Engineer: The site on CutA, a divalent-cation tolerance protein from a Thorarchaeota archaeon, mixes acidic side chains with aromatic rings and exposed backbone. How does a nanobody satisfy the polar groups while covering the greasy ones?

The target: MKEYIIAITTCPEAESYKLAQILVDTKVCACVNIIPSVKSVYNWKGDIITDSEAILFIKTEARFEEMLKSVITKNHSYELPEFIVLKIESGSKDYLEWISANLLMPSS

The starting nanobody: QVQLVESGGGVVQTGDSLMLSCTVSGHISSINAMGWFRQTPRKQREFVAAIFIRNGREIYGNSVKGRFTVSRDNAKNMVYLRMNSLKPEDTAVYFCAVKENPRGSVTRPEKYDYWGQGTQVTVSS

Co-folded model of the target and the binder:
């Protein structure tokens, strides 16, 4: 059975559209939602850092996880880009089939 | 005390090549990336190129992609910018910079922790 995932990465908002286009163009994912105006808060060398970012919400099949990570890493302007994966427990059949139809290699 | 020193700037003609060097001295706890930026009067610093020190991955600004090459010599704590097919539009003061934080974009000058004094590159017609 096909397993669908959402992968999450972040980047500067100004770079988000280009990164999303690259990801969709390579067909390692079917769709990227860009969530702008995100504040990222984290610790760096004992200081609390606040960055302004966008979240890329990336829909694909689980079999593309490693290839997707590789494409993100190669095209991302951070050395340590966020890459977190969530399983899609369920979705509409037609939408999930649309995801599969738009990927590099058909699952047969 | 951290110091960055650029060298290799000068006056050249359109179509020429030039190589800039940047030497890093002093104690830096970690180096994520080294970047090259350039600035003309009345403009903000423009991203030119960067290299990640650990894995050697290179990132280029759109205006220089295919013409410029960034490289490194970790043993000598040096980074280089080879500039081919120079155009009058490439005339600027070129700065090298060091970024310690592995988060944050190498294309954004405010993410860099240390800066050199700059070296002038002038490309005449």
């Amino acid at each position: 059975m096909k397993e669908y995932i959402i992968a999450i990465t972040t980047c500067p908002e100004a770079e988000s559209y280009k990164l999303a286009q690259i990801l969709v163009d390579t067909k390692v994912c079917a769709c990227v939602n860009i969530i702008p105006s995100v504040k990222s808060v984290y610790n760096w060398k004992g200081d609390i850092i606040t960055d302004s970012e966008a979240i890329l919400f990336i829909k694909t099949e689980a079999r593309f996880e490693e290839m997707l990570k590789s494409v993100i890493t190669k095209n991302h302007s951070y050395e340590l880009p966020e890459f977190i994966v969530l399983k899609i427990e369920s979705g509409s059949k037609d939408y999930l089939e649309w995801i599969s139809a738009n990927l590099l290699m058909p699952s047969s | 005390q951290v110091q960055l020193v650029e060298s290799g700037g000068g006056v050249v003609q359109t179509g020429d090549s030039l190589m800039l060097s940047c030497t890093v001295s002093g104690h830096i706890s970690s180096i994520n990336a080294m970047g090259w930026f350039r600035q003309t009067p009345r403009k903000q610093r423009e991203f030119v190129a960067a290299i990640f020190i650990r894995n050697g991955r290179e990132i280029y600004g759109n205006s220089v992609k295919g013409r410029f090459t960034v490289s490194r010599d970790n043993a000598k704590n040096m980074v280089y910018l080879r500039m081919n097919s120079l155009k009058p539009e490439d005339t600027a003061v070129y700065f090298c910079a060091v970024k310690e934080n592995p988060r944050g974009s190498v294309t954004r000058p405010e993410k860099y922790d240390y800066w050199g004094q700059g070296t002038q590159v002038t490309v005449s017609s």

Analyst: Every structure and binding change here is computed, not measured. Numbering runs sequentially along each chain, without an antibody scheme. Each step modifies the incumbent, the best design so far.

Engineer: Asn101Leu in CDR3: keep or toss?

Analyst: Toss; predicted binding worsens. Asn101 hydrogen-bonds to target Tyr42 and rests against Trp44. The variant has no reliable pose, but leucine cannot make that bond, which may explain the loss.

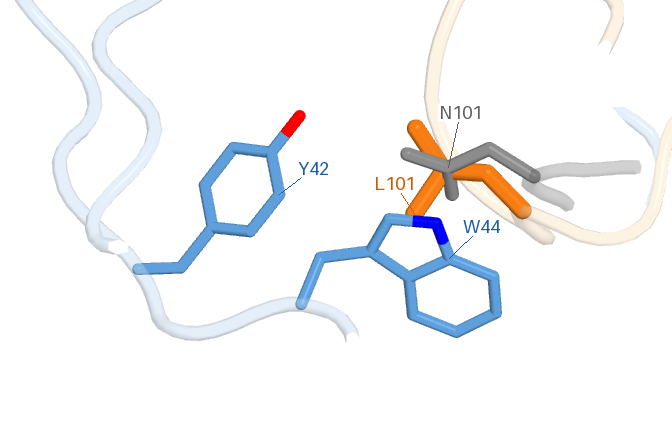
Asn101Leu beside target Tyr42 and Trp44, with the old side chain gray, the new orange and the target blue. The close-ups each come from a single predicted structure, whose polar contacts are dashed; only those that persist from model to model count as bonds in the text.

Engineer: Would Ser29Glu in CDR1 bind any differently?

Analyst: Essentially no differently, as modelled, so the incumbent stays. Serine's hydrogen bond to target Lys45 goes and glutamate finds no stable partner, suggesting that bond matters little.

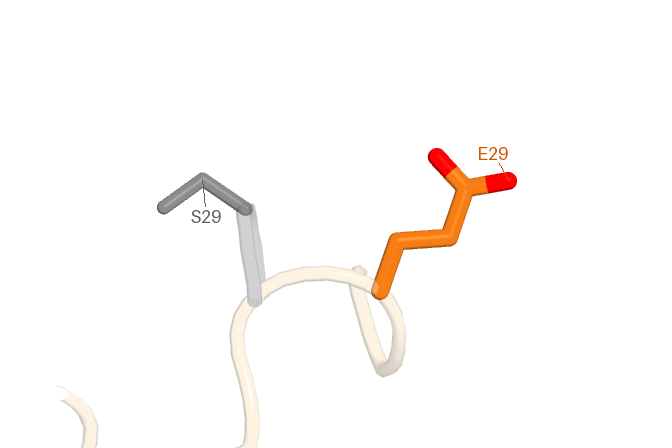
Ser29Glu, with the old binder overlaid on the new pose and no target residue near enough to draw.

Engineer: Do Ile59Leu in CDR2 and Pro102Trp and Val106Thr in CDR3 tighten or loosen the complex?

Analyst: They loosen the modelled complex and are dropped. Ile59 and Val106 lie against target Ser77, while Pro102 nestles against Trp44 and Leu80, with backbone bonds to Glu79 and Leu80. Tryptophan may be too bulky, but the pose is uncertain and no replacement is isolated.

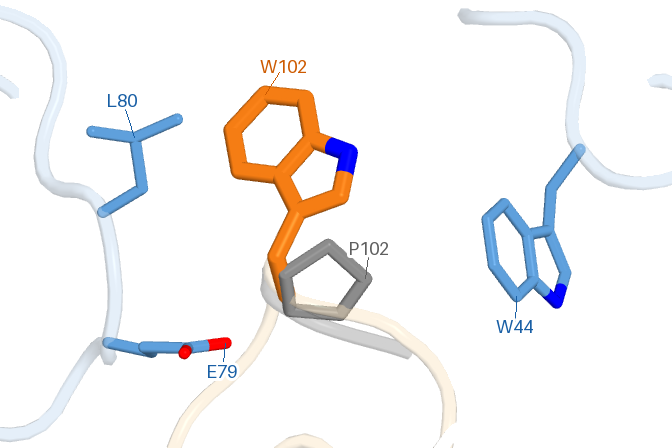
Pro102Trp with target Trp44, Glu79 and Leu80.

Engineer: Tell me whether Asn32Asp in CDR1, with Asn101Arg and Val106Ser, improves affinity.

Analyst: No, predicted affinity drops; the incumbent stands. Asn32 hydrogen-bonds to target Glu79, which could repel aspartate. The binder's contacts from Asn101 and Val106 are also at stake, and without a dependable pose the cause stays open.

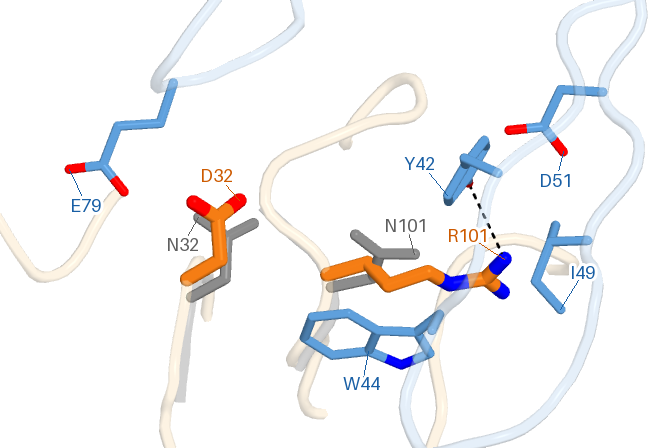
Asn101Arg and Asn32Asp with target Tyr42, Trp44, Asp51 and Glu79.

Engineer: Weaker or stronger with Phe52Arg in CDR2?

Analyst: Weaker in the prediction, so phenylalanine stays. Its ring lies against target Tyr78 and Glu79. Arginine yields no trustworthy pose; I infer that this spot favors a nonpolar ring over a charge, despite the nearby acid.

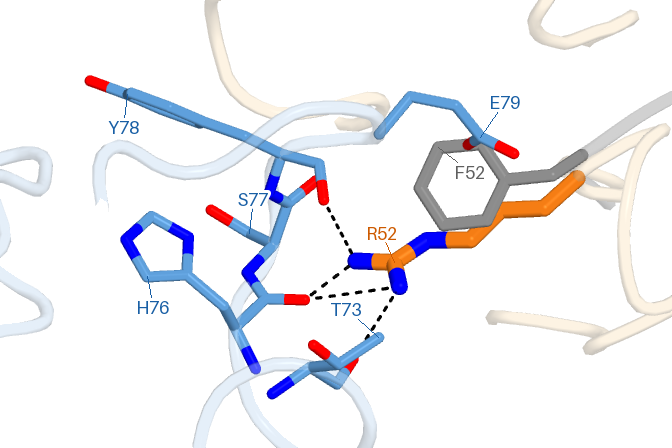
Phe52Arg with target Ser77, Tyr78 and Glu79.

Engineer: True or false: Gly104His in CDR3 would outperform the incumbent.

Analyst: True, it is predicted to, and becomes the incumbent. Glycine only grazes target Ser77 and Tyr78, whereas histidine hydrogen-bonds to Tyr42 and Asp51. Its ring can donate and accept, which probably suits those strand residues. Binder Arg103 also settles against target Leu80.

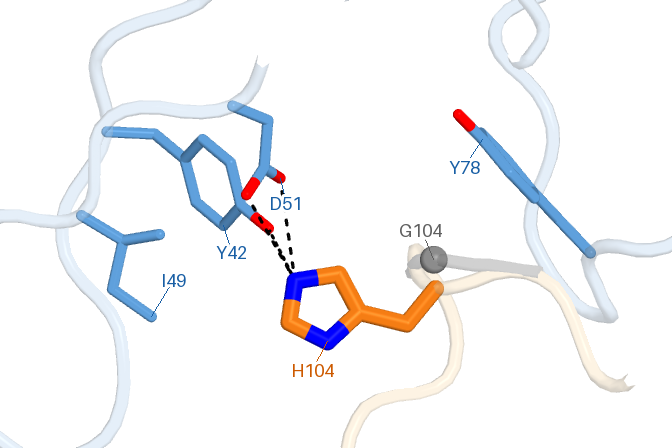
Gly104His with target Tyr42, Asp51 and Tyr78.

Engineer: Ser30Asn in CDR1, Phe52Met, and Arg108Lys in CDR3: keep or toss?

Analyst: Toss; predicted binding worsens greatly. Asn30 merely brushes target Lys45, and Lys108 sits closer against Pro12. Met52 trades the ring's contact with target Tyr78 for Ser77, and binder Arg57 loses its bond to Tyr78's backbone. Weakening that grip could be the cause, though the replacements are not separated.

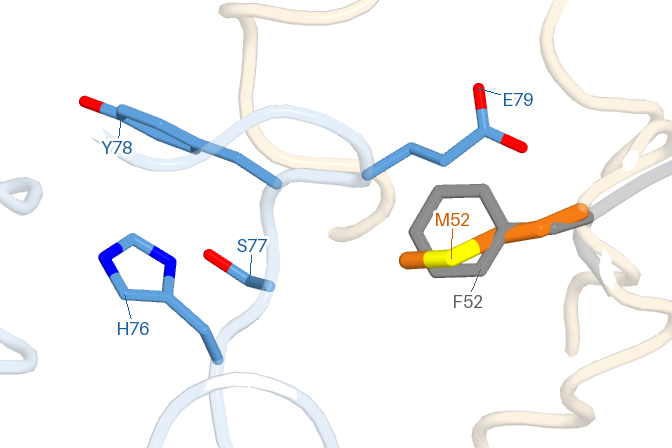
Phe52Met with target Ser77, Tyr78 and Glu79.

Engineer: Would Phe52Asp, Asn101Gln and Pro102Met change binding?

Analyst: Yes, the model has it binding far more weakly, so they are discarded. No credible pose emerges. An acid replaces the ring beside target Glu79 while both residues lying on target Trp44 change, and any of these could hurt.

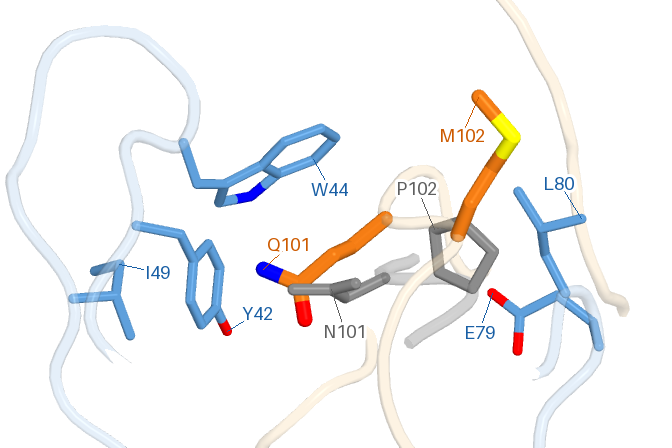
Pro102Met and Asn101Gln with target Tyr42, Trp44, Glu79 and Leu80.

Engineer: Does Thr107Leu in CDR3 tighten or loosen the complex?

Analyst: It tightens the computed complex and joins the incumbent. Threonine hydrogen-bonds to Glu15 on a target helix; leucine instead lies across Glu15 and Ser77. Covering that surface seems worth more, perhaps because binder Ser105 already bonds to the acid. Binder Ser29 also regains its bond to target Lys45.

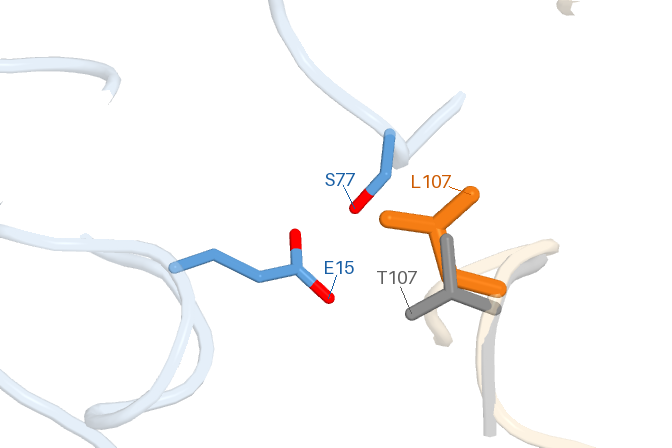
Thr107Leu with target Glu15 and Ser77.

Engineer: Does Ser105Ala in CDR3 improve affinity?

Analyst: No, predicted affinity drops sharply, and serine stays. Alanine still contacts target Pro12 and Tyr78 but loses the hydrogen bonds to Glu15 and Ser77, and binder Leu107 slips off Ser77. One hydroxyl apparently anchors this stretch of loop.

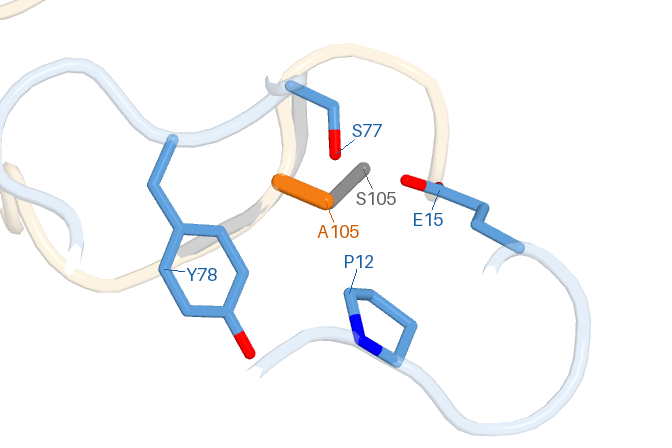
Ser105Ala with target Pro12, Glu15, Ser77 and Tyr78.

Engineer: Weaker or stronger with Asn32Lys, Arg54Tyr in CDR2, and Val106Leu?

Analyst: Much weaker, by prediction; none is kept. Lys32 and Tyr54 touch target Glu79 but give up a hydrogen bond and a salt bridge to it. Leu106 retains only the backbone bond to target Ser77, and binder Arg57 loses its bond to Tyr78's backbone. Binder Arg103 gains a salt bridge to target Glu53, apparently too little compensation.

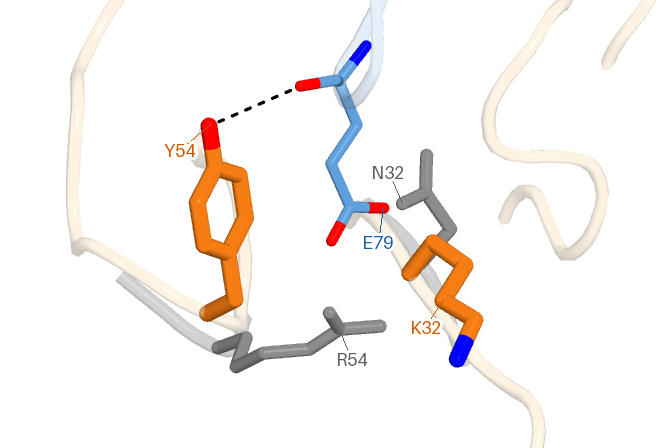
Asn32Lys and Arg54Tyr with target Glu79.

Engineer: True or false: Asn32Ser, Arg54Leu and Arg108Leu together would outperform the incumbent.

Analyst: True in the model, and all three carry forward. Ser32 preserves the hydrogen bond to target Glu79. Leu54 gives up the salt bridge but leans on Glu79 and bonds to it through backbone. Leu108 sits on target Pro12, a nonpolar ring that arginine only skims. Closer fit may outweigh the lost charges, but no replacement earns individual credit.

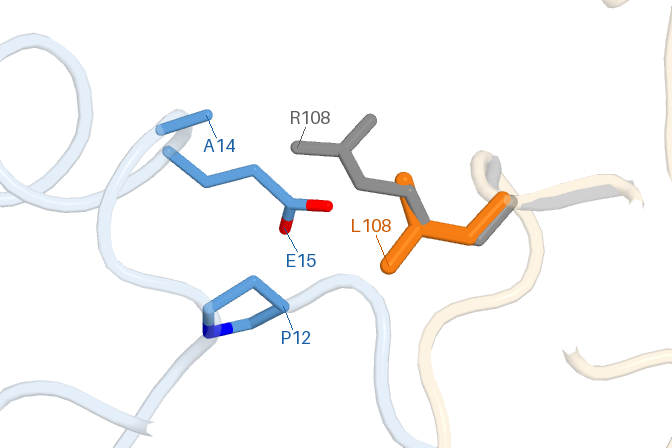
Arg108Leu with target Pro12, Ala14 and Glu15.

Engineer: Ser29Leu, Leu54Pro and Ser105Tyr: keep or toss?

Analyst: Toss; computed binding is far worse. Leu29 leaves target Lys45, and Pro54 loses the backbone bond to Glu79. Tyr105 still bonds to target Glu15 but not Ser77, while binder Leu107 and Leu108 lose their packing. The large ring may wedge the loop away, though the other replacements could contribute.

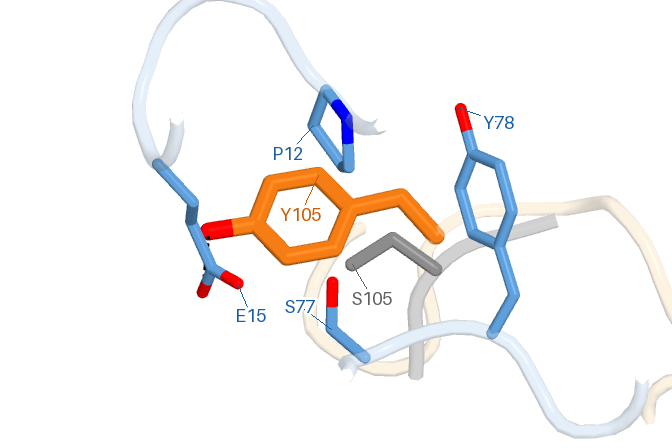
Ser105Tyr with target Pro12, Glu15, Ser77 and Tyr78.

Engineer: Would Ser29Glu make this newer incumbent bind differently?

Analyst: No, predicted binding is about the same, and serine remains. Glutamate replaces the hydrogen bond to target Lys45 with a glancing contact. Opposite charges nearby do not guarantee a salt bridge.

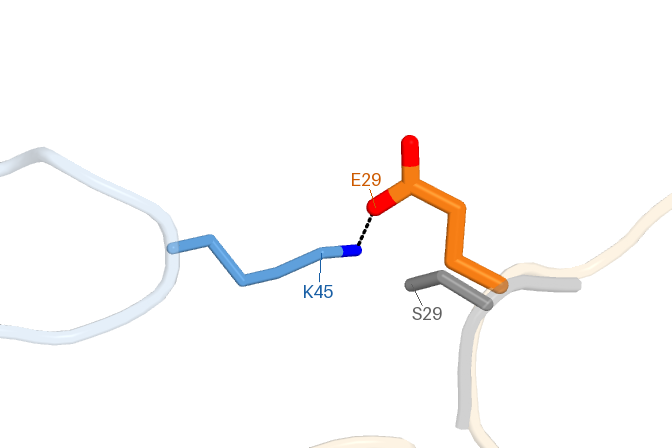
Ser29Glu with target Lys45.

Engineer: Does Arg103Ile in CDR3 tighten or loosen the complex?

Analyst: It loosens the modelled complex and is set aside. Arginine lightly touches a patch including target Asp51, Glu53 and Glu82; isoleucine presses against Tyr42, Tyr78 and Leu80. Those contacts don't explain the loss, but arginine's charge may help among the acids.

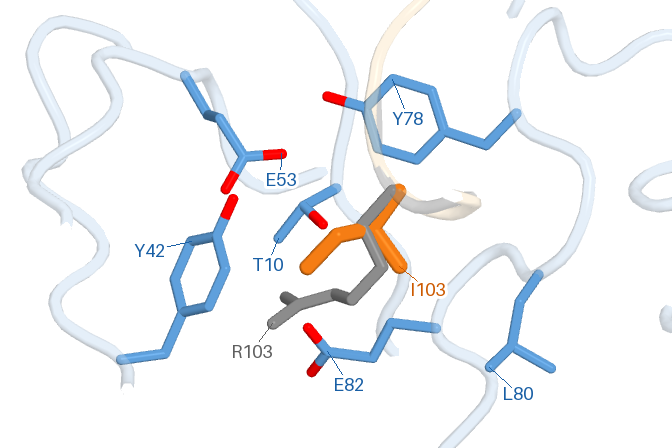
Arg103Ile with target Tyr42, Glu53, Tyr78, Leu80 and Glu82.

Engineer: Tell me whether Arg103Tyr improves affinity.

Analyst: No, expected affinity drops, so arginine stays. Tyrosine fits against target Tyr42, Trp44 and Leu80. As with isoleucine, added packing seems not to repay the missing positive charge.

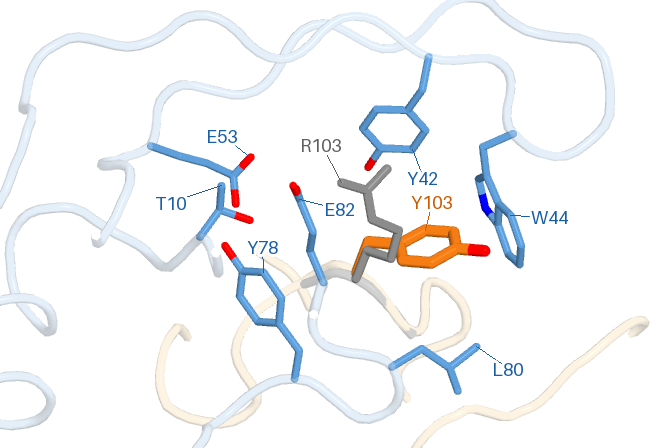
Arg103Tyr with target Tyr42, Trp44, Glu53 and Leu80.

Engineer: Which design comes out best?

Analyst: The one with Asn32Ser, Arg54Leu, Gly104His, Thr107Leu and Arg108Leu, predicted to bind far better than the start, with a confidently modelled interface.

Its sequence: QVQLVESGGGVVQTGDSLMLSCTVSGHISSISAMGWFRQTPRKQREFVAAIFILNGREIYGNSVKGRFTVSRDNAKNMVYLRMNSLKPEDTAVYFCAVKENPRHSVLLPEKYDYWGQGTQVTVSS

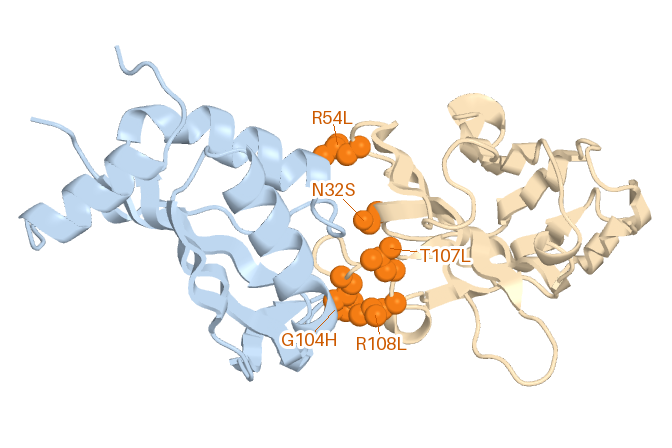
The final complex, target pale blue and binder pale orange, with side chains that differ from the start as orange spheres.

Engineer: What does this target want from a binder?

Analyst: The predictions favor a CDR3 with precisely placed polar groups: Asn101 bonding to target Tyr42, His104 to Tyr42 and Asp51, and small Ser105 to Glu15 and Ser77. They favor a positive charge at binder position 103, leucine at 107, and Phe52 against target Tyr78.

The best model also has Ser32 and Leu54 on target Glu79, Leu108 on Pro12, and Pro102, Val106 and Arg57 bonding to target backbone, though none is tested alone. Its salt bridges, from Glu100 to target Lys45 and Lys111 to target Asp51, go untested. Binder position 29 looks tolerant of glutamate.

The predictions argue against removing the hydroxyl at binder position 105, putting charge at 52, or trading Asn101 or Arg103 for hydrophobic bulk.